# Replacing residues in a nanobody against a ribosomal subunit interface protein

The target is a ribosomal subunit interface protein from Alcaligenaceae, possibly a single domain of it.

Target sequence: MQIQINTDSHIQSSTELRERATAIIQQELKHQQQHLTRVELHLSDVNSGKSGAADKRCLIEARPAGLNPLSAEHKAPDIQLAITEAARQLNRALNTAIAKANSK

Starting nanobody (VHH): QVQLVESGGGSVQAGGSLRLSCAASGSISSFYAVGWFRQAPGKEREGVAALRISWDYPYYANSVKGRFTVSLDNAKNTVYLQMNSLKPEDTALYYCAARRPPSIGFLEPEKYSYWGQGTQVTVSA

Structure prediction before any mutation:
Amino acid sequence: MQIQINTDSHIQSSTELRERATAIIQQELKHQQQHLTRVELHLSDVNSGKSGAADKRCLIEARPAGLNPLSAEHKAPDIQLAITEAARQLNRALNTAIAKANSK
Amino acid sequence: QVQLVESGGGSVQAGGSLRLSCAASGSISSFYAVGWFRQAPGKEREGVAALRISWDYPYYANSVKGRFTVSLDNAKNTVYLQMNSLKPEDTALYYCAARRPPSIGFLEPEKYSYWGQGTQVTVSA
């Protein structure tokens, strides 16, 4: 599975961030590899002027084989948490779409 | 800095066709999405069609599915809206819009930051 990671100007892209994001996605989507060859992450810092707010955002996009594109997003105070929860939401959406396609 | 210029509007009888063009002053491949929106008199602006640019993947409002097609010509730096089987209800000022930040909601006008001036489409009964 290829993982493309994009950051906005408020999120500093680093090798460490890319490695952690990759590891999270590989773990959370580990059972989806037969349906997914590529996912795209979009990481951003929103509401940066508000103290204590969930200001990190992850949008994850996927084009599963034989299915319409799916996406999920989550905001959290921590970028790793935003990535983790967005990936879990995408995994649930994938499971639902695959089950619907198979059980008809 | 980024300018969008629509063209191709005009008057046509019901059942006819028009093709709208949206030319960008900057590289259109730098946008996350380009969308077409319309506003009829007395109504709110609504999403018609959008293209997720790097995927070349279209999204359509239910009211235009099967009749309208959005497409990209990278060489001409232009997004098109082919409108077939036009109805009087399609009469509106049509806008091209673009955005760079990725987000869900391809047909939501509030998600777009760059707007053209609009081109009028009038469909006679």

The site lies mostly on strands, which carry target Glu40, His42, Arg57, Leu59, Glu61, Pro69, Ser71, Ala72 and Glu73, with Arg63 and Asn68 in loops. The binder meets it through its three complementarity-determining regions (CDRs). Numbering runs sequentially along each chain, rather than by an antibody scheme.

All structures and binding outcomes here are computed predictions, not laboratory measurements. Each trial makes a replacement in the best design so far and is compared with that design.

## Trial 1: Y59F

Binder Tyr59, in CDR2, only grazes target Pro69. Removing its hydroxyl is predicted to be beneficial, and Y59F is carried forward. Phe59 makes no lasting target contact in this model, so the contacts do not explain the gain.

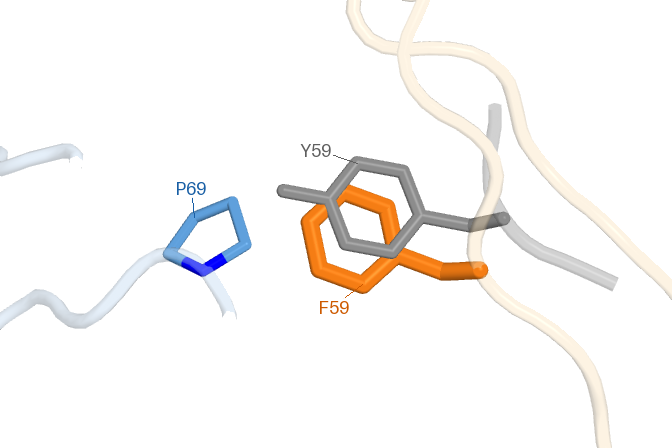
Y59F near target Pro69, with the old side chain gray, the new one orange and target residues blue. Here and below, any dashes link polar atoms that lie close in one sampled model; the discussion ignores those that don't recur across predictions.

## Trial 2: R52K

Binder Arg52, in CDR2, forms salt bridges with target Glu40 and Glu61. Lysine comes out behind in the prediction, so arginine stays. Lys52 keeps the salt bridges and also packs against Glu61. Charge alone seems insufficient: arginine's broad guanidinium group may span the carboxylates better than lysine's compact amine.

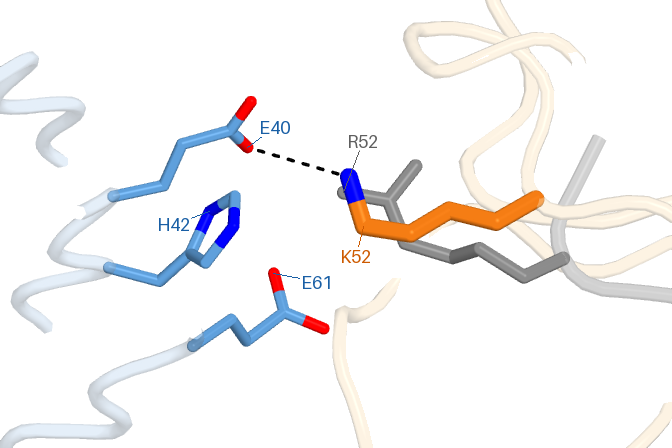
R52K with target Glu40, His42 and Glu61.

## Trial 3: I104L

In CDR3, binder Ile104 rests against target Leu59, Ser71, Ala72 and Glu73. Its isomer leucine is predicted to be deleterious and is dropped. Leu104 still meets Leu59 and Glu73 but loses Ser71 and Ala72. Moving the side chain's branch probably spoils the fit to that stretch of strand.

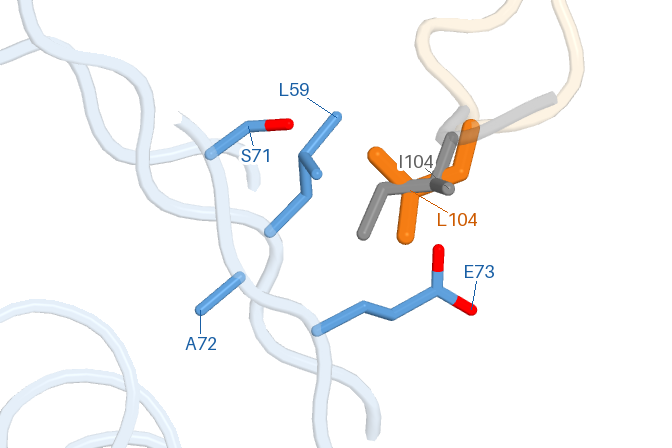
I104L with target Leu59, Ser71, Ala72 and Glu73.

## Trial 4: S103R

Binder Ser103, in CDR3, lightly brushes target Arg57, Leu59 and Glu73. With arginine here, the design falls behind in the prediction, and serine remains. Arg103 brings positive charge close to target Arg57, and binder Pro102 loses its backbone hydrogen bond to that residue. Repulsion and added bulk may both disturb the loop.

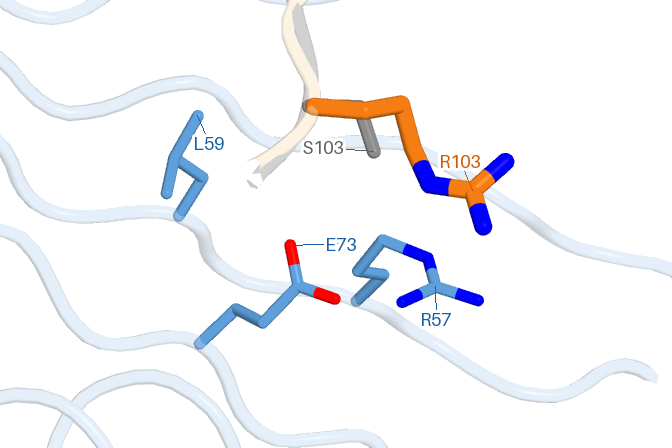
S103R with target Arg57, Leu59 and Glu73.

## Trial 5: R99K

Binder Arg99, in CDR3, has no persistent contact with the target. Lysine comes out ahead in the prediction, so R99K joins Y59F. Lys99 makes no regular contact either. An effect on the loop's shape is possible, but the contacts offer no explanation.

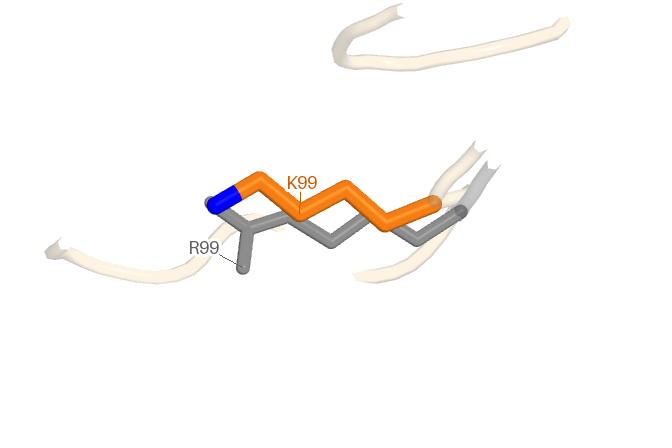
R99K, with no target residue near enough to draw.

## Trial 6: R52Y

Tyrosine replaces binder Arg52, the salt-bridge partner of target Glu40 and Glu61. This is predicted to be strongly deleterious and is not kept. The model cannot place the binder with confidence, so there are no new contacts to interpret. A neutral ring presumably cannot serve acidic residues that even lysine suits less well than arginine.

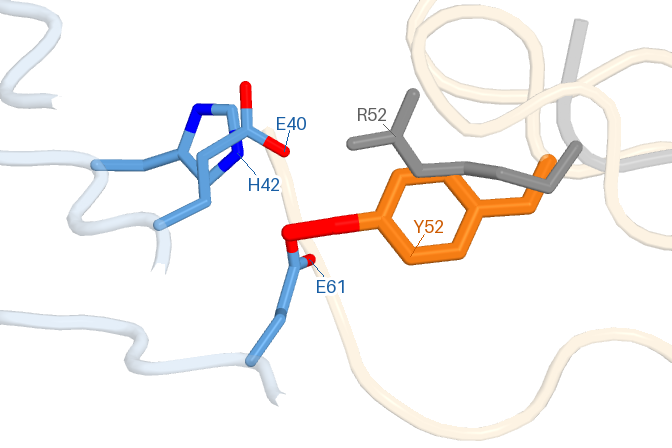
R52Y with target Glu40, His42 and Glu61.

## Trial 7: I104Q

Glutamine takes the place of binder Ile104, which lies against target Leu59, Ser71, Ala72 and Glu73. The replacement is predicted to be beneficial and joins Y59F and R99K in the best design so far. Gln104 packs against Leu59 and Glu73, as leucine does, but adds a hydrogen bond to Ser71. That bond likely makes the difference: the carbon stem supplies packing while the amide finds a polar partner.

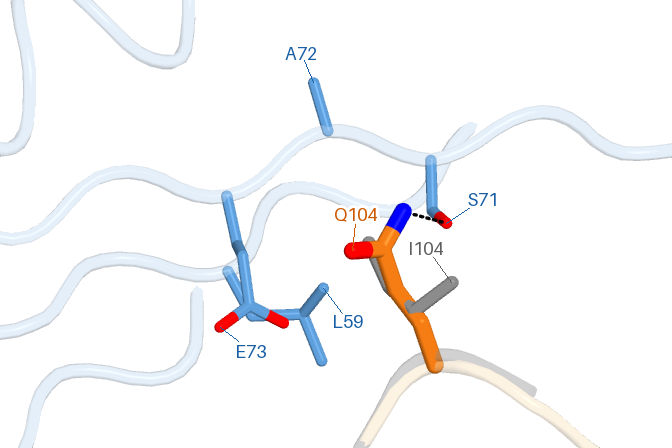
I104Q with target Leu59, Ser71, Ala72 and Glu73.

## Trial 8: S113A

Binder Ser113, late in CDR3, makes no sustained target contact. Alanine is predicted to be neutral, and the design keeps serine. Ala113 does not engage the target either, suggesting that this hydroxyl matters little to the interface.

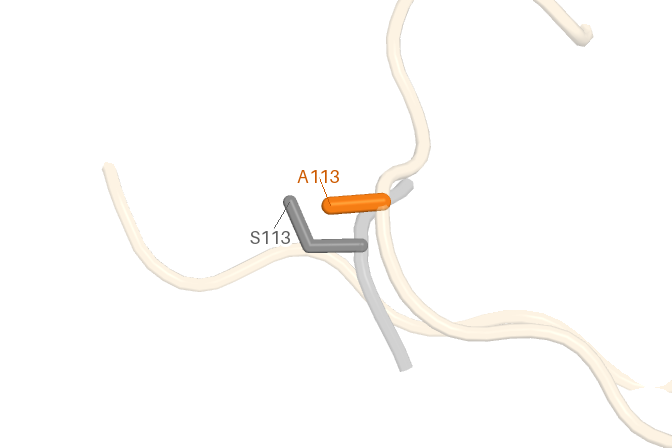
S113A, with no target residue within drawing range.

## Trial 9: W55Y

Binder Trp55, in CDR2, hydrogen-bonds to target Glu40 and packs against Glu40, Glu61, Arg63 and Pro69. Tyrosine comes out far behind in the prediction and is discarded.

Tyr55 gains a backbone hydrogen bond to Arg63 but loses the packing there, along with the hydrogen bond to Glu40. Elsewhere, binder Tyr57 picks up target Asn68, while binder Gln104 loses target Glu73. The smaller ring probably cannot reproduce tryptophan's combination of broad surface and well-placed donor.

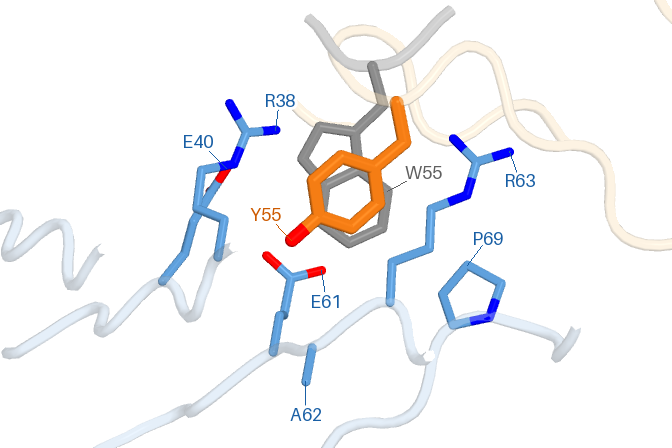
W55Y with target Arg38, Glu40, Glu61, Ala62, Arg63 and Pro69.

## Trial 10: S103G

Binder Ser103 now skims only target Arg57 and Leu59. Removing its side chain is predicted to be deleterious, so serine is retained. Gly103 makes the same faint contacts, but neighboring Gln104 no longer packs against target Leu59 or Glu73. Glycine's flexibility may loosen a loop that serine helps to position.

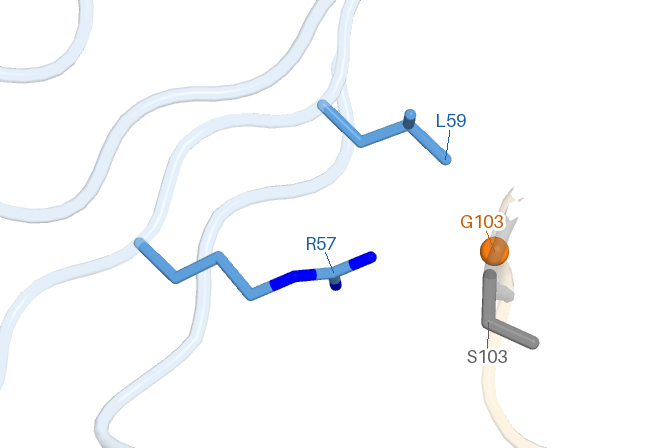
S103G with target Arg57 and Leu59.

## Trial 11: S103D

Aspartate replaces binder Ser103, at the fringe of target Arg57 and Leu59. The prediction puts this design far behind, and it is set aside. No reliable binding arrangement emerges, although a negative charge might seem to suit Arg57. The cause is unclear, but with arginine and glycine also behind, this position may need a small, uncharged side chain that preserves the loop's shape.

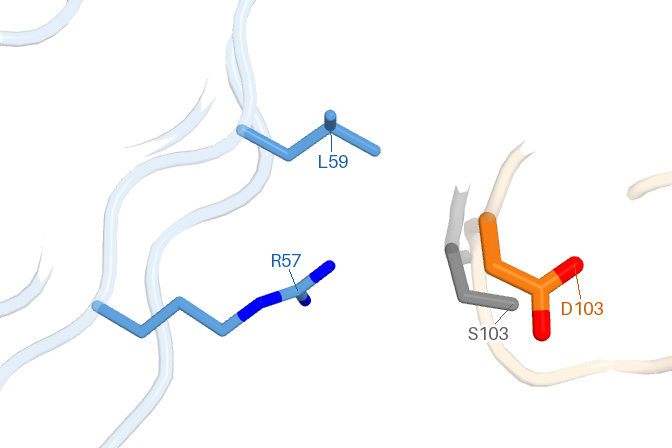
S103D with target Arg57 and Leu59.

## Trial 12: W55F

Phenylalanine replaces binder Trp55, which hydrogen-bonds to target Glu40 and also lies against Glu61, Arg63 and Pro69. The predicted effect is strongly deleterious, and tryptophan stays. The model settles on no trustworthy placement. Phenylalanine is smaller and has no side-chain donor; together with tyrosine, it suggests that aromatic character alone is not enough here.

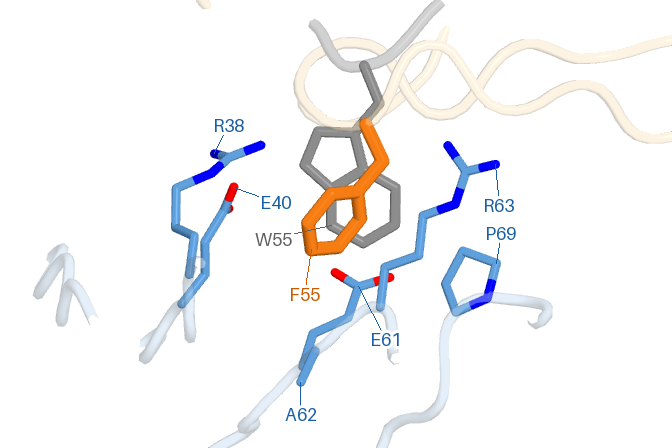
W55F with target Arg38, Glu40, Glu61, Ala62, Arg63 and Pro69.

## Trial 13: Q104A

Binder Gln104 packs against target Leu59 and Glu73 and hydrogen-bonds to Ser71. Shortening it to alanine comes out far behind in the prediction, so glutamine remains. Ala104 only just reaches those residues. Losing both packing and the hydrogen bond likely explains the large cost.

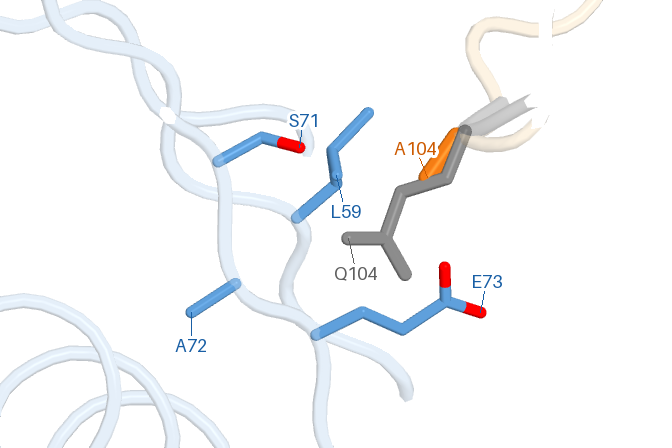
Q104A with target Leu59, Ser71, Ala72 and Glu73.

## Trial 14: Y57G

Binder Tyr57, in CDR2, sits against target Pro69. Glycine is predicted to be strongly deleterious and is not adopted. Gly57 makes only glancing contact with target Arg63 and Pro69. Binder Trp55 gains packing against target Arg38 and Ala62 and a backbone hydrogen bond to Arg63. The loop appears to resettle without making up for the lost ring.

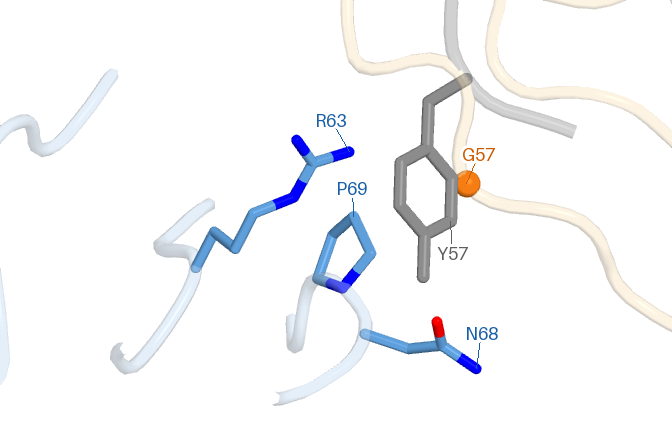
Y57G with target Arg63, Asn68 and Pro69.

## Trial 15: Y57S

Serine keeps a hydroxyl at binder position 57 but removes the ring that meets target Pro69. The design lands far behind in the prediction, and tyrosine is kept. Ser57 still packs against Pro69 and hydrogen-bonds to target Arg63. Binder Trp55 gains the same contacts as with glycine, while Gln104 loses target Glu73. A new hydrogen bond apparently cannot substitute for the aromatic surface.

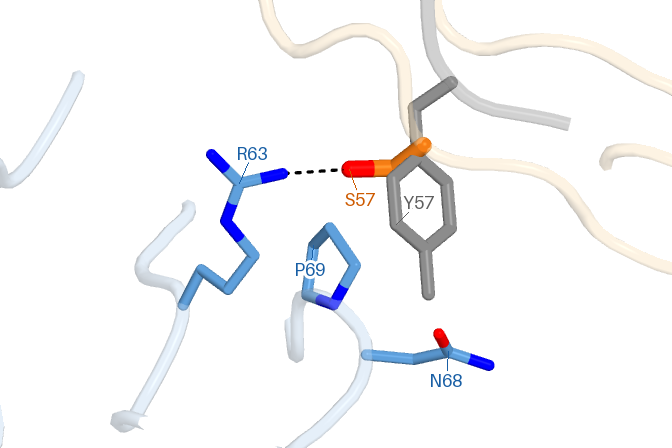
Y57S with target Arg63, Asn68 and Pro69.

## Trial 16: Y57N

Asparagine puts an amide in place of binder Tyr57's ring against target Pro69. This replacement is predicted to be strongly deleterious and is left out. Asn57 maintains packing with Pro69, and binder Trp55 again gains contacts with target Arg38, Ala62 and Arg63. Aromatic rings stack well on proline, and the recurring change at Trp55 suggests that Tyr57 also helps position its neighbor.

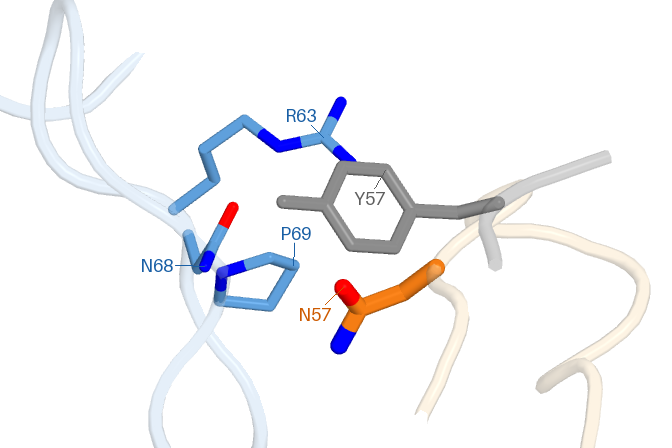
Y57N with target Arg63, Asn68 and Pro69.

## The final design

The best design overall is Y59F/R99K/I104Q, from trial 7. It comes out far ahead of the start in the prediction, with a moderately confident interface. In this model, binder Phe59 does pack against target Pro69, a contact not evident when it was introduced.

Final sequence: QVQLVESGGGSVQAGGSLRLSCAASGSISSFYAVGWFRQAPGKEREGVAALRISWDYPFYANSVKGRFTVSLDNAKNTVYLQMNSLKPEDTALYYCAAKRPPSQGFLEPEKYSYWGQGTQVTVSA

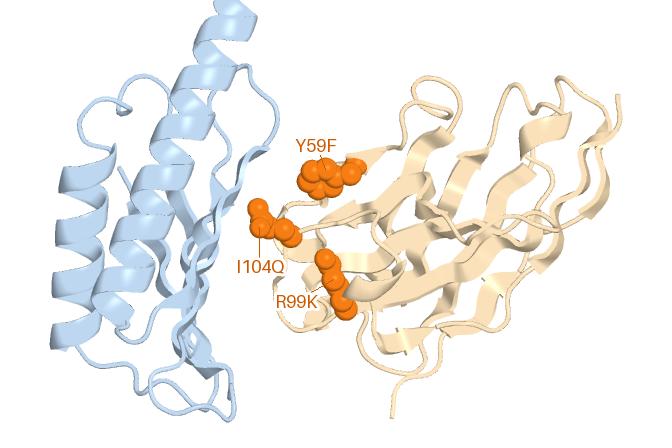
The final complex, with the target pale blue, the binder pale orange and the side chains that differ from the start as orange spheres.

## What this target wants from a binder

Around target Glu40 and Glu61, the predictions favor binder Arg52 for salt bridges and Trp55 for a hydrogen bond to Glu40 and broad packing that extends to Arg63 and Pro69. At Pro69, they favor aromatic rings, with Tyr57 joined by Phe59.

In CDR3, they favor a side chain at 104 long enough to pack against target Leu59 and Glu73 and able to hydrogen-bond to Ser71, as glutamine does. Small, uncharged serine is preferred at 103, and lysine over arginine at 99, the latter for reasons the contacts do not reveal.

Binder Tyr32 in CDR1, against target Glu61, and binder Pro102, against target His42 and Arg57, also carry the modelled interface, though neither is varied here.

The predictions argue against lysine or tyrosine at binder position 52, smaller rings at 55, small side chains at 57, charge or glycine at 103, and leucine or alanine at 104.